# Fitting a minibinder to a DUF3052 domain-containing protein

This site on a DUF3052 domain-containing protein from Thermaceae posed a mixed chemical problem. A valine-rich strand offered both greasy side chains and backbone groups available for hydrogen bonding, while the surrounding loops carried charges. A binder had to cover the nonpolar surface without leaving polar groups stranded.

Target sequence: MLTIYPIDKIPLRYGSRALVLNAPAGYLESLQAAAQGVELPRRPTVSEASCDVVEVFVRSEAELRAALPAALAALKPGGQFWIAYPRRLDNEMHRDTAWNVVFKEGLRVVTVVVLDAEWQAIRFRPIGKGKPRAR

Starting minibinder, 67 residues: QSFFQAFKRFLRRNRRRFQRQFGHHHHFHLDDNVISMSGDDDDSDSMHEAFEAFRRYLARELRRAAQ

Structure prediction before any mutation:
């Protein structure tokens, strides 16, 4: 049951590094099949900030808070950051306050996509590393 | 009804408000599977502000539906 591939909405170039955290079953296989030459490291390289794209799947605010520091540390300055979350409206991520932790990091929404029947994703505006983050 | 379709409808319904607020060369691209701003302006908060406005609207609608 493959759906709309996220790769059509993510401009991944040959030789890009893309870190995907908490991916649902089959997602990484679909991404690798669709994007030749993309490197998919299995864990964040927190000391390098070397990923061109970071995508995090979350079902709750707690999962978001747990993944966010490593995700941002792995991202290159100017890299693409994505958060994927369930489309169904009873999920916690549709609550008013679910995104406060993200917005306090200075991340701003620029694109919303449907990934498949279960998942949608937000792309955020890139920000430079080393800027002070909101408390 | 899905979040994505509701957001597209919200943006269409409020098109004149947002055009006035953000300027005439900034407009939403509303595809079947993508919502974005034309001109991909990294310094613009337009899409973010529209997203936040919709989230407040959606929260109100969900509370009303829960009665």
């Amino acid at each position: 049951m493959l759906t709309i591939y996220p790769i059509d909405k993510i401009p991944l170039r040959y030789g890009s590094r893309a870190l995907v955290l908490n991916a649902p079953a089959g997602y990484l296989e679909s991404l690798q099949a669709a994007a030749q030459g993309v490197e998919l490291p299995r864990r964040p390289t927190v000391s390098e900030a070397s990923c061109d794209v970071v995508e995090v799947f979350v079902r709750s605010e707690a999962e978001l808070r747990a993944a966010l520091p490593a995700a941002l540390a792995a991202l290159k300055p100017g890299g693409q950051f994505w958060i994927a979350y369930p489309r169904r409206l009873d999920n916690e991520m549709h609550r008013d306050t679910a995104w406060n932790v993200v917005f306090k990091e200075g991340l701003r929404v620029v694109t919303v996509v449907v990934l498949d029947a279960e998942w949608q994703a937000i792309r955020f505006r890139p920000i430079g590393k080393g800027k002070p983050r909101a408390r | 009804q899905s979040f994505f379709q509701a957001f597209k409808r919200f943006l269409r319904r409020n098109r004149r408000r947002f055009q006035r607020q953000f300027g005439h060369h900034h407009h939403f691209h509303l595809d079947d599977n993508v919502i974005s701003m034309s001109g991909d302006d990294d310094d613009s908060d337009s899409m973010h502000e529209a997203f936040e406005a919709f989230r407040r609207y959606l929260a109100r609608e969900l509370r009303r539906a829960a009665q």

All structures and outcomes here came from computational prediction, with nothing measured at the bench.

At the start, the binder's second strand paired with the backbone of target Val112, and its first and second helices supplied aromatic contacts. Each candidate carried one binder mutation and was compared with the reference, the best design up to that point.

## 1. F3M

F3M was predicted to be tolerated, and the starting design remained the reference. In the first helix, Phe3 lay against target Leu89, His94 and Gln120. Methionine kept those neighbours and added Tyr85 and a backbone hydrogen bond with Arg87, while binder Phe51 lost contact with target Val112. A flexible hydrophobic chain apparently served as well as a ring.

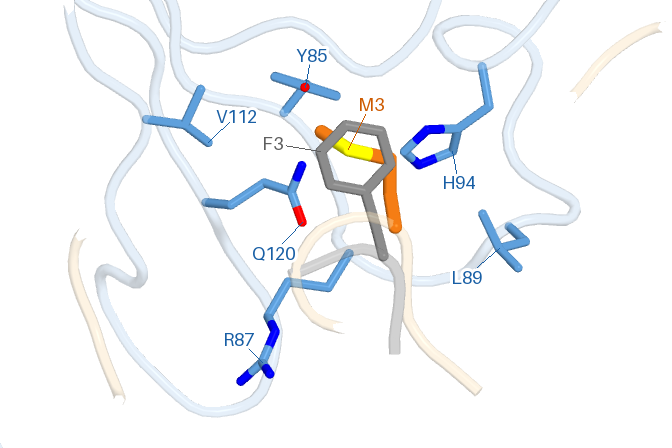
F3M near target Tyr85, Arg87, Leu89, His94 and Gln120, with the old side chain gray, the new one orange and target residues blue. The close-ups each come from a single predicted structure, whose polar contacts are dashed; the text counts only contacts that most of the models share.

## 2. D42E

With D42E, predicted binding was essentially unchanged. The backbone of loop residue Asp42 had hydrogen-bonded to target Arg125, whereas the longer glutamate only grazed Arg125 and Lys129. That bond seemed dispensable.

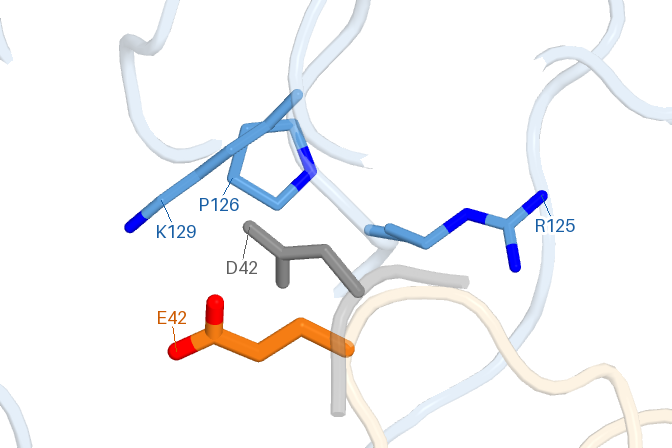
D42E beside target Arg125, Pro126 and Lys129.

## 3. E52Q

E52Q was expected to be neutral. Glu52, in the second helix, rested against target Phe103, and so did glutamine. Their similar shapes probably mattered more than charge to this contact.

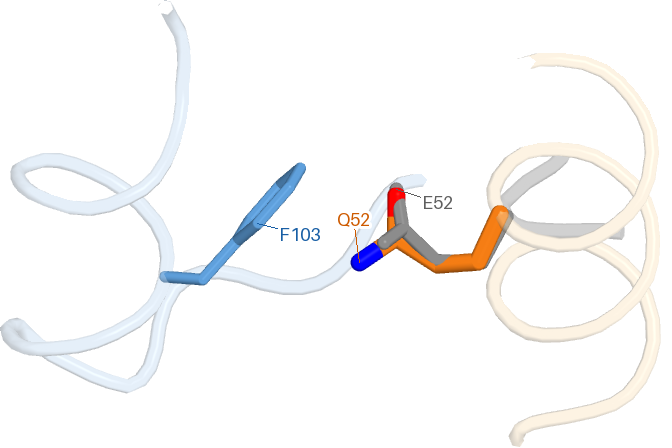
E52Q next to target Phe103.

## 4. F51Y

The F51Y candidate was expected to bind about as well as the reference and did not replace it. Phe51, in the second helix, sat among target Phe103, Val109, Val112 and Ile122. Tyrosine preserved these contacts and added a hydrogen bond to Tyr85, whose benefit may have been offset by the cost of taking a hydroxyl out of water.

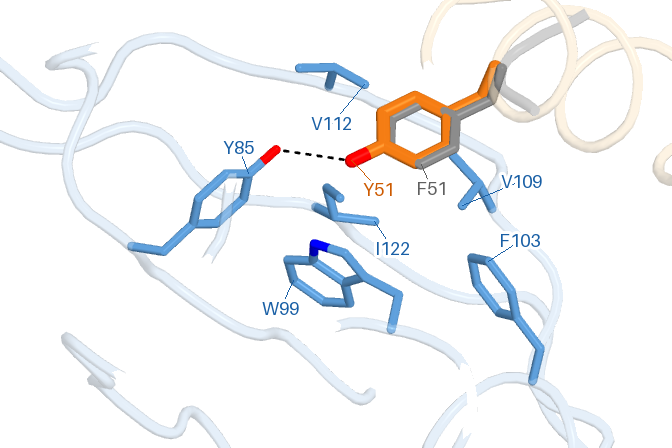
F51Y among target Tyr85, Phe103, Val109, Val112 and Ile122.

## 5. S2D

S2D was predicted to improve binding, and this candidate became the reference. Ser2, just ahead of the first helix, had scarcely reached target Arg87. Aspartate settled against that loop arginine and formed a salt bridge, the likely source of the gain, although binder Arg55 no longer lay snugly against target Asp96.

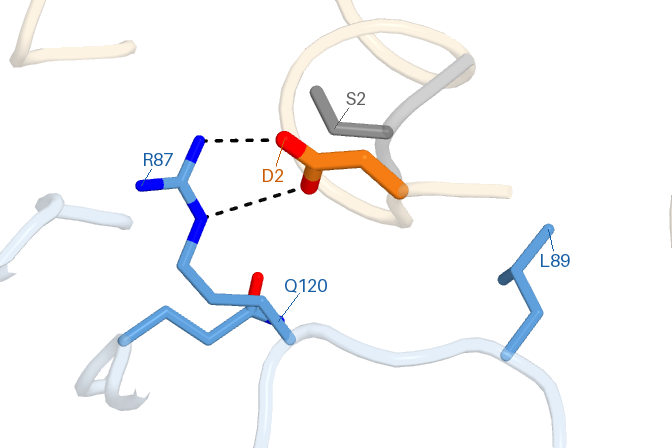
S2D with target Arg87, Leu89 and Gln120.

## 6. M47F

M47F was expected to give a stronger binder and was carried forward alongside S2D. Met47, in the second helix, had touched target Val109 and Val110, and phenylalanine extended that coverage to Thr111 and Val112. The broad, rigid ring presumably buried more of the strand, outweighing lost contacts between binder Phe3 and target Leu89 and between binder Phe51 and target Phe103.

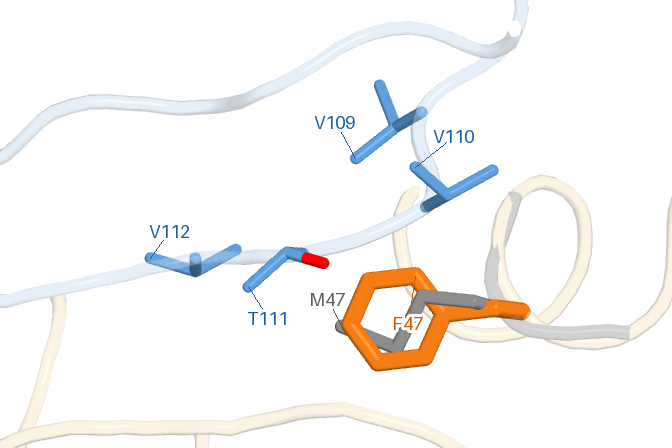
M47F along target Val109, Val110, Thr111 and Val112.

## 7. D42E

Tried on the new reference, D42E again made little difference to predicted binding. This time Asp42 only brushed target Arg125 and Lys131, and it was Glu42 whose backbone bonded to Arg125. The bond had now been both lost and gained without clear consequence.

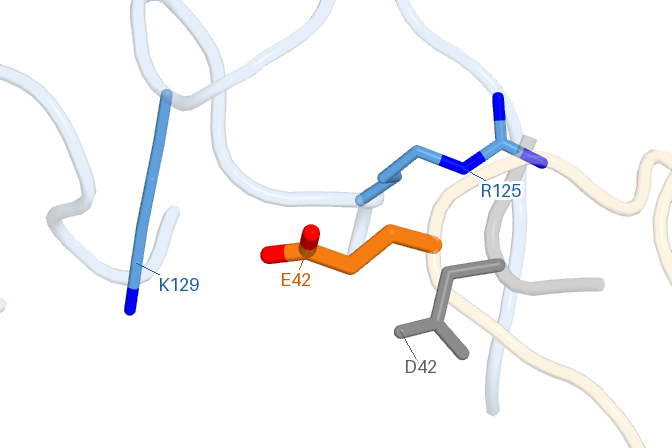
D42E near target Arg125 and Lys129.

## 8. F4N

F4N was predicted to impair binding. From the first helix, Phe4 had spanned target Val112, Val113 and Val114, but asparagine reached only Val114. Binder Asn33 also lost contact with target Lys9. A short polar amide was probably poor cover for this run of valines.

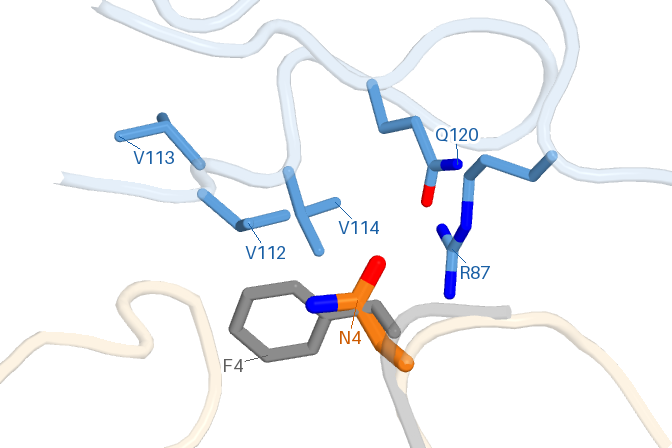
F4N facing target Val112, Val113 and Val114.

## 9. S46A

Predicted binding held steady with S46A. Neither serine nor alanine at this position in the second helix made persistent contact with the target, so removing the hydroxyl had little to disturb.

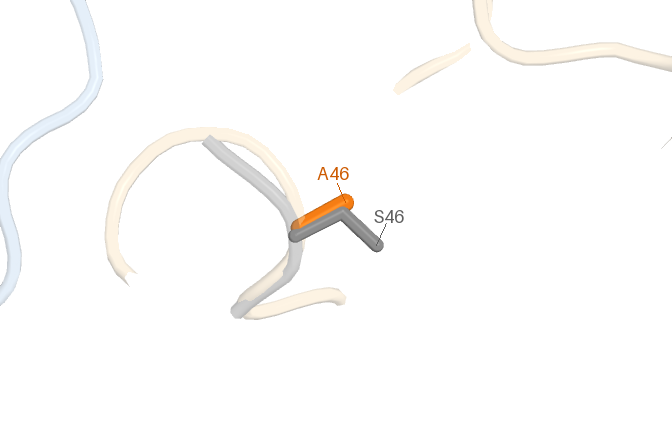
S46A, with no target residue close enough to be drawn.

## 10. D43E

D43E was predicted to be tolerated but was not kept. Loop residue Asp43 made only glancing contact with target Arg125 and Lys131, and glutamate merely skimmed Arg125. The extra length bought no salt bridge, and binder Ala59 lost contact with target Asp96 at no evident cost.

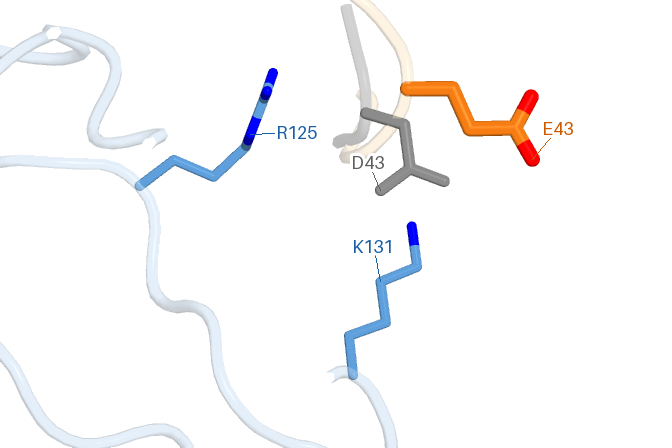
D43E near target Arg125 and Lys131.

## 11. D45E

The D45E candidate was expected to be a weaker binder. Asp45, in the second helix, had nestled against target Arg108 and formed salt bridges with both it and Arg125. Glutamate kept the Arg108 bridge and touched Ile127 but let go of Arg125, as did the backbone of binder Ser44. With charge unchanged, the added methylene probably displaced the carboxylate from a position that served both arginines.

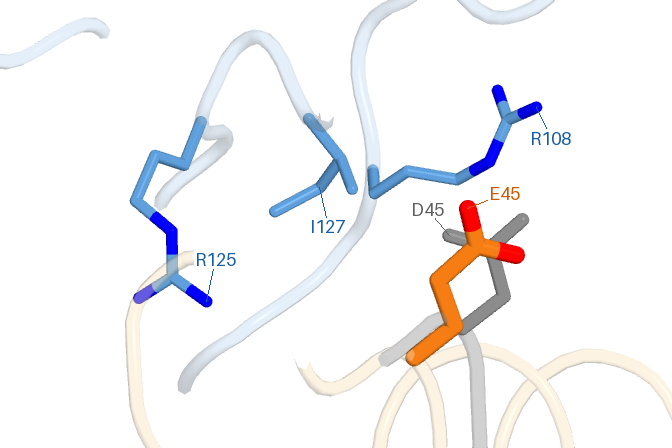
D45E with target Arg108, Arg125 and Ile127.

## 12. E52Q

On this reference, E52Q once more left predicted binding about level. Glutamine leaned on target Phe103 as glutamate had, again suggesting that the charge was unnecessary. Binder Phe3 regained target Leu89 without a clear benefit.

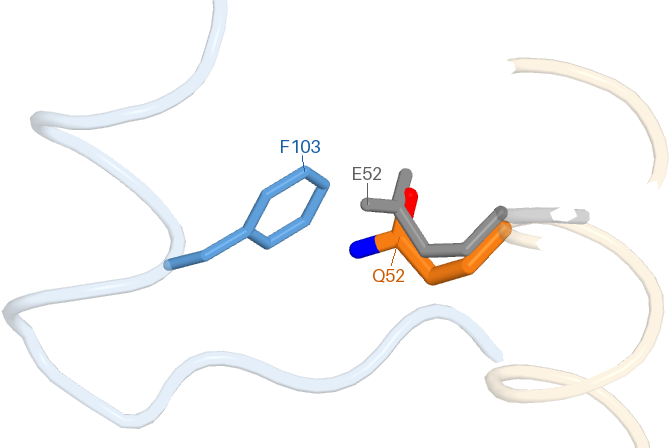
E52Q against target Phe103.

## 13. V34R

V34R was expected to be neutral, leaving the reference in place. In the binder's second strand, Val34 touched target Val113, and arginine retained that contact while reaching Thr111. Its aliphatic stem could plausibly stand in for valine, with the charged tip left to solvent.

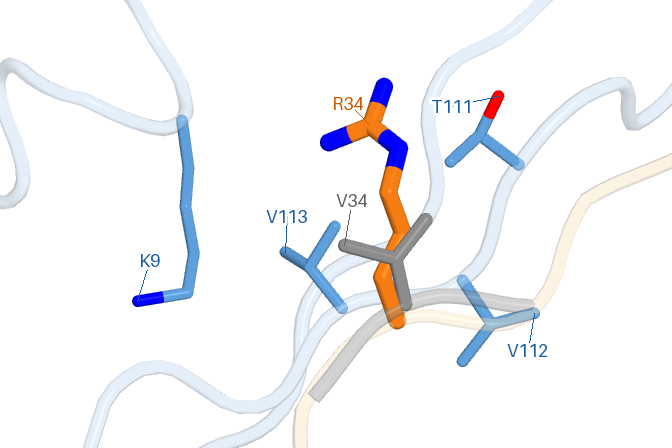
V34R beside target Lys9, Thr111 and Val113.

## 14. F4V

F4V was predicted to diminish binding. Like asparagine, valine kept target Val114 but gave up the Val112 and Val113 contacts made by Phe4. Binder Asn33 again lost target Lys9, while binder Asp2 lost its close fit against target Arg87 and Phe3 its backbone bond to that residue. Since polar and nonpolar replacements both fell short, the ring's size and reach seemed to be what counted.

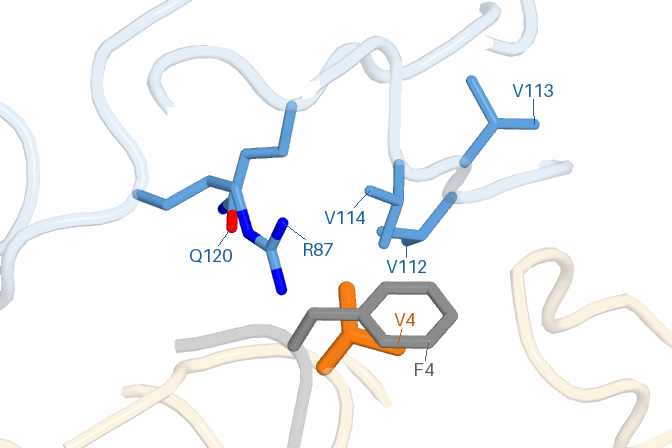
F4V with target Arg87, Val112, Val113 and Val114.

## 15. F51Q

F51Q was predicted to be severely damaging. Phe51 had contacted target Val109, Val112 and Ile122, and glutamine retained only Val109. It likely left a hydrophobic hollow underfilled and put an amide in nonpolar surroundings. Tyrosine, tolerated earlier, had also brought a polar group but had kept the ring.

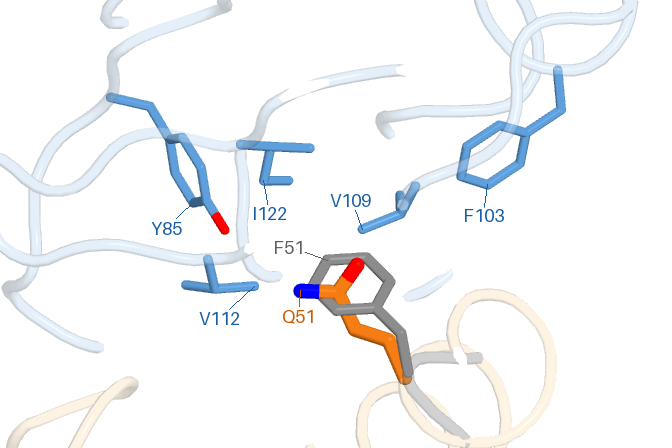
F51Q among target Val109, Val112 and Ile122.

## 16. D2W

D2W was predicted to impair binding. Tryptophan still lay against target Arg87 but could not form the salt bridge that Asp2 had made. New contacts with target Leu89, from Phe3 and the backbone of Gln1 in the binder, did not compensate. Together with the serine result, this suggested that the position rewarded negative charge more than bulk.

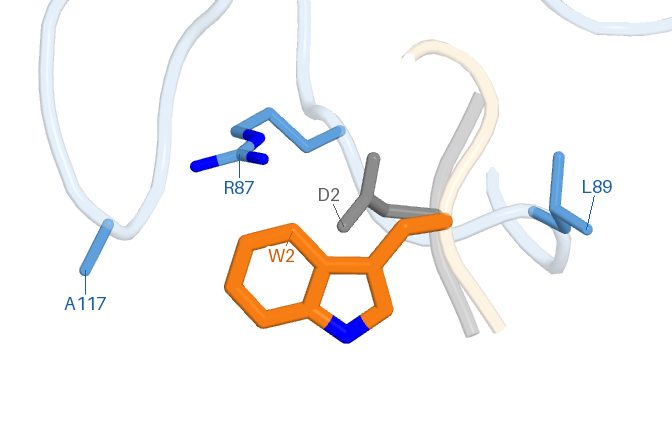
D2W beside target Arg87, Leu89 and Ala117.

## The final design

The best design overall combined S2D and M47F. It was expected to be a much stronger binder than the starting design, and its interface was modelled with confidence.

Final sequence: QDFFQAFKRFLRRNRRRFQRQFGHHHHFHLDDNVISMSGDDDDSDSFHEAFEAFRRYLARELRRAAQ

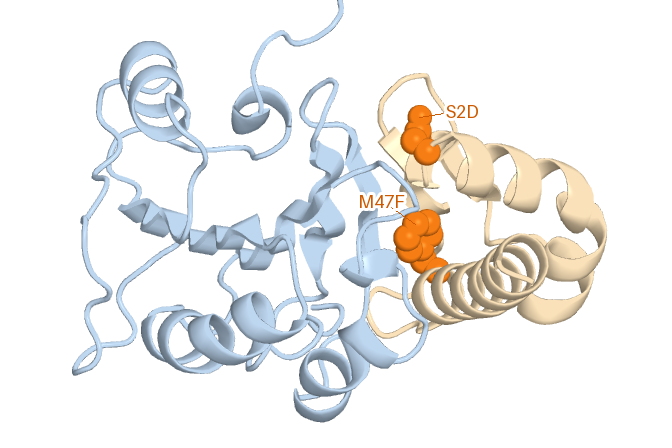
The whole final complex, with the target pale blue, the binder pale orange and the side chains changed by S2D and M47F as orange spheres.

## What this target wants

The predictions favored large aromatic side chains over the target's hydrophobic strand: binder Phe4 across Val112 to Val114, Phe47 along Val109 to Val112, and phenylalanine or tyrosine at position 51 against Val109, Val112 and Ile122. They also favored carboxylates placed precisely on the target's loop arginines, with binder Asp2 at Arg87 and Asp45 between Arg108 and Arg125.

Backbone hydrogen bonds from binder Asn33, Ile35 and His48 to target Val114, Val112 and Val109, respectively, ran through the final interface, and binder Arg55 and Arg63 engaged target Asp96. None of these binder positions was mutated, so their side-chain preferences remained untested. Positions 3, 34, 42, 43, 46 and 52 accepted the replacements tried without clear gain.

The changes to avoid, by these predictions, were smaller side chains at position 4, a longer acid at 45, an uncharged residue at 2 and, above all, a polar chain in place of the ring at 51.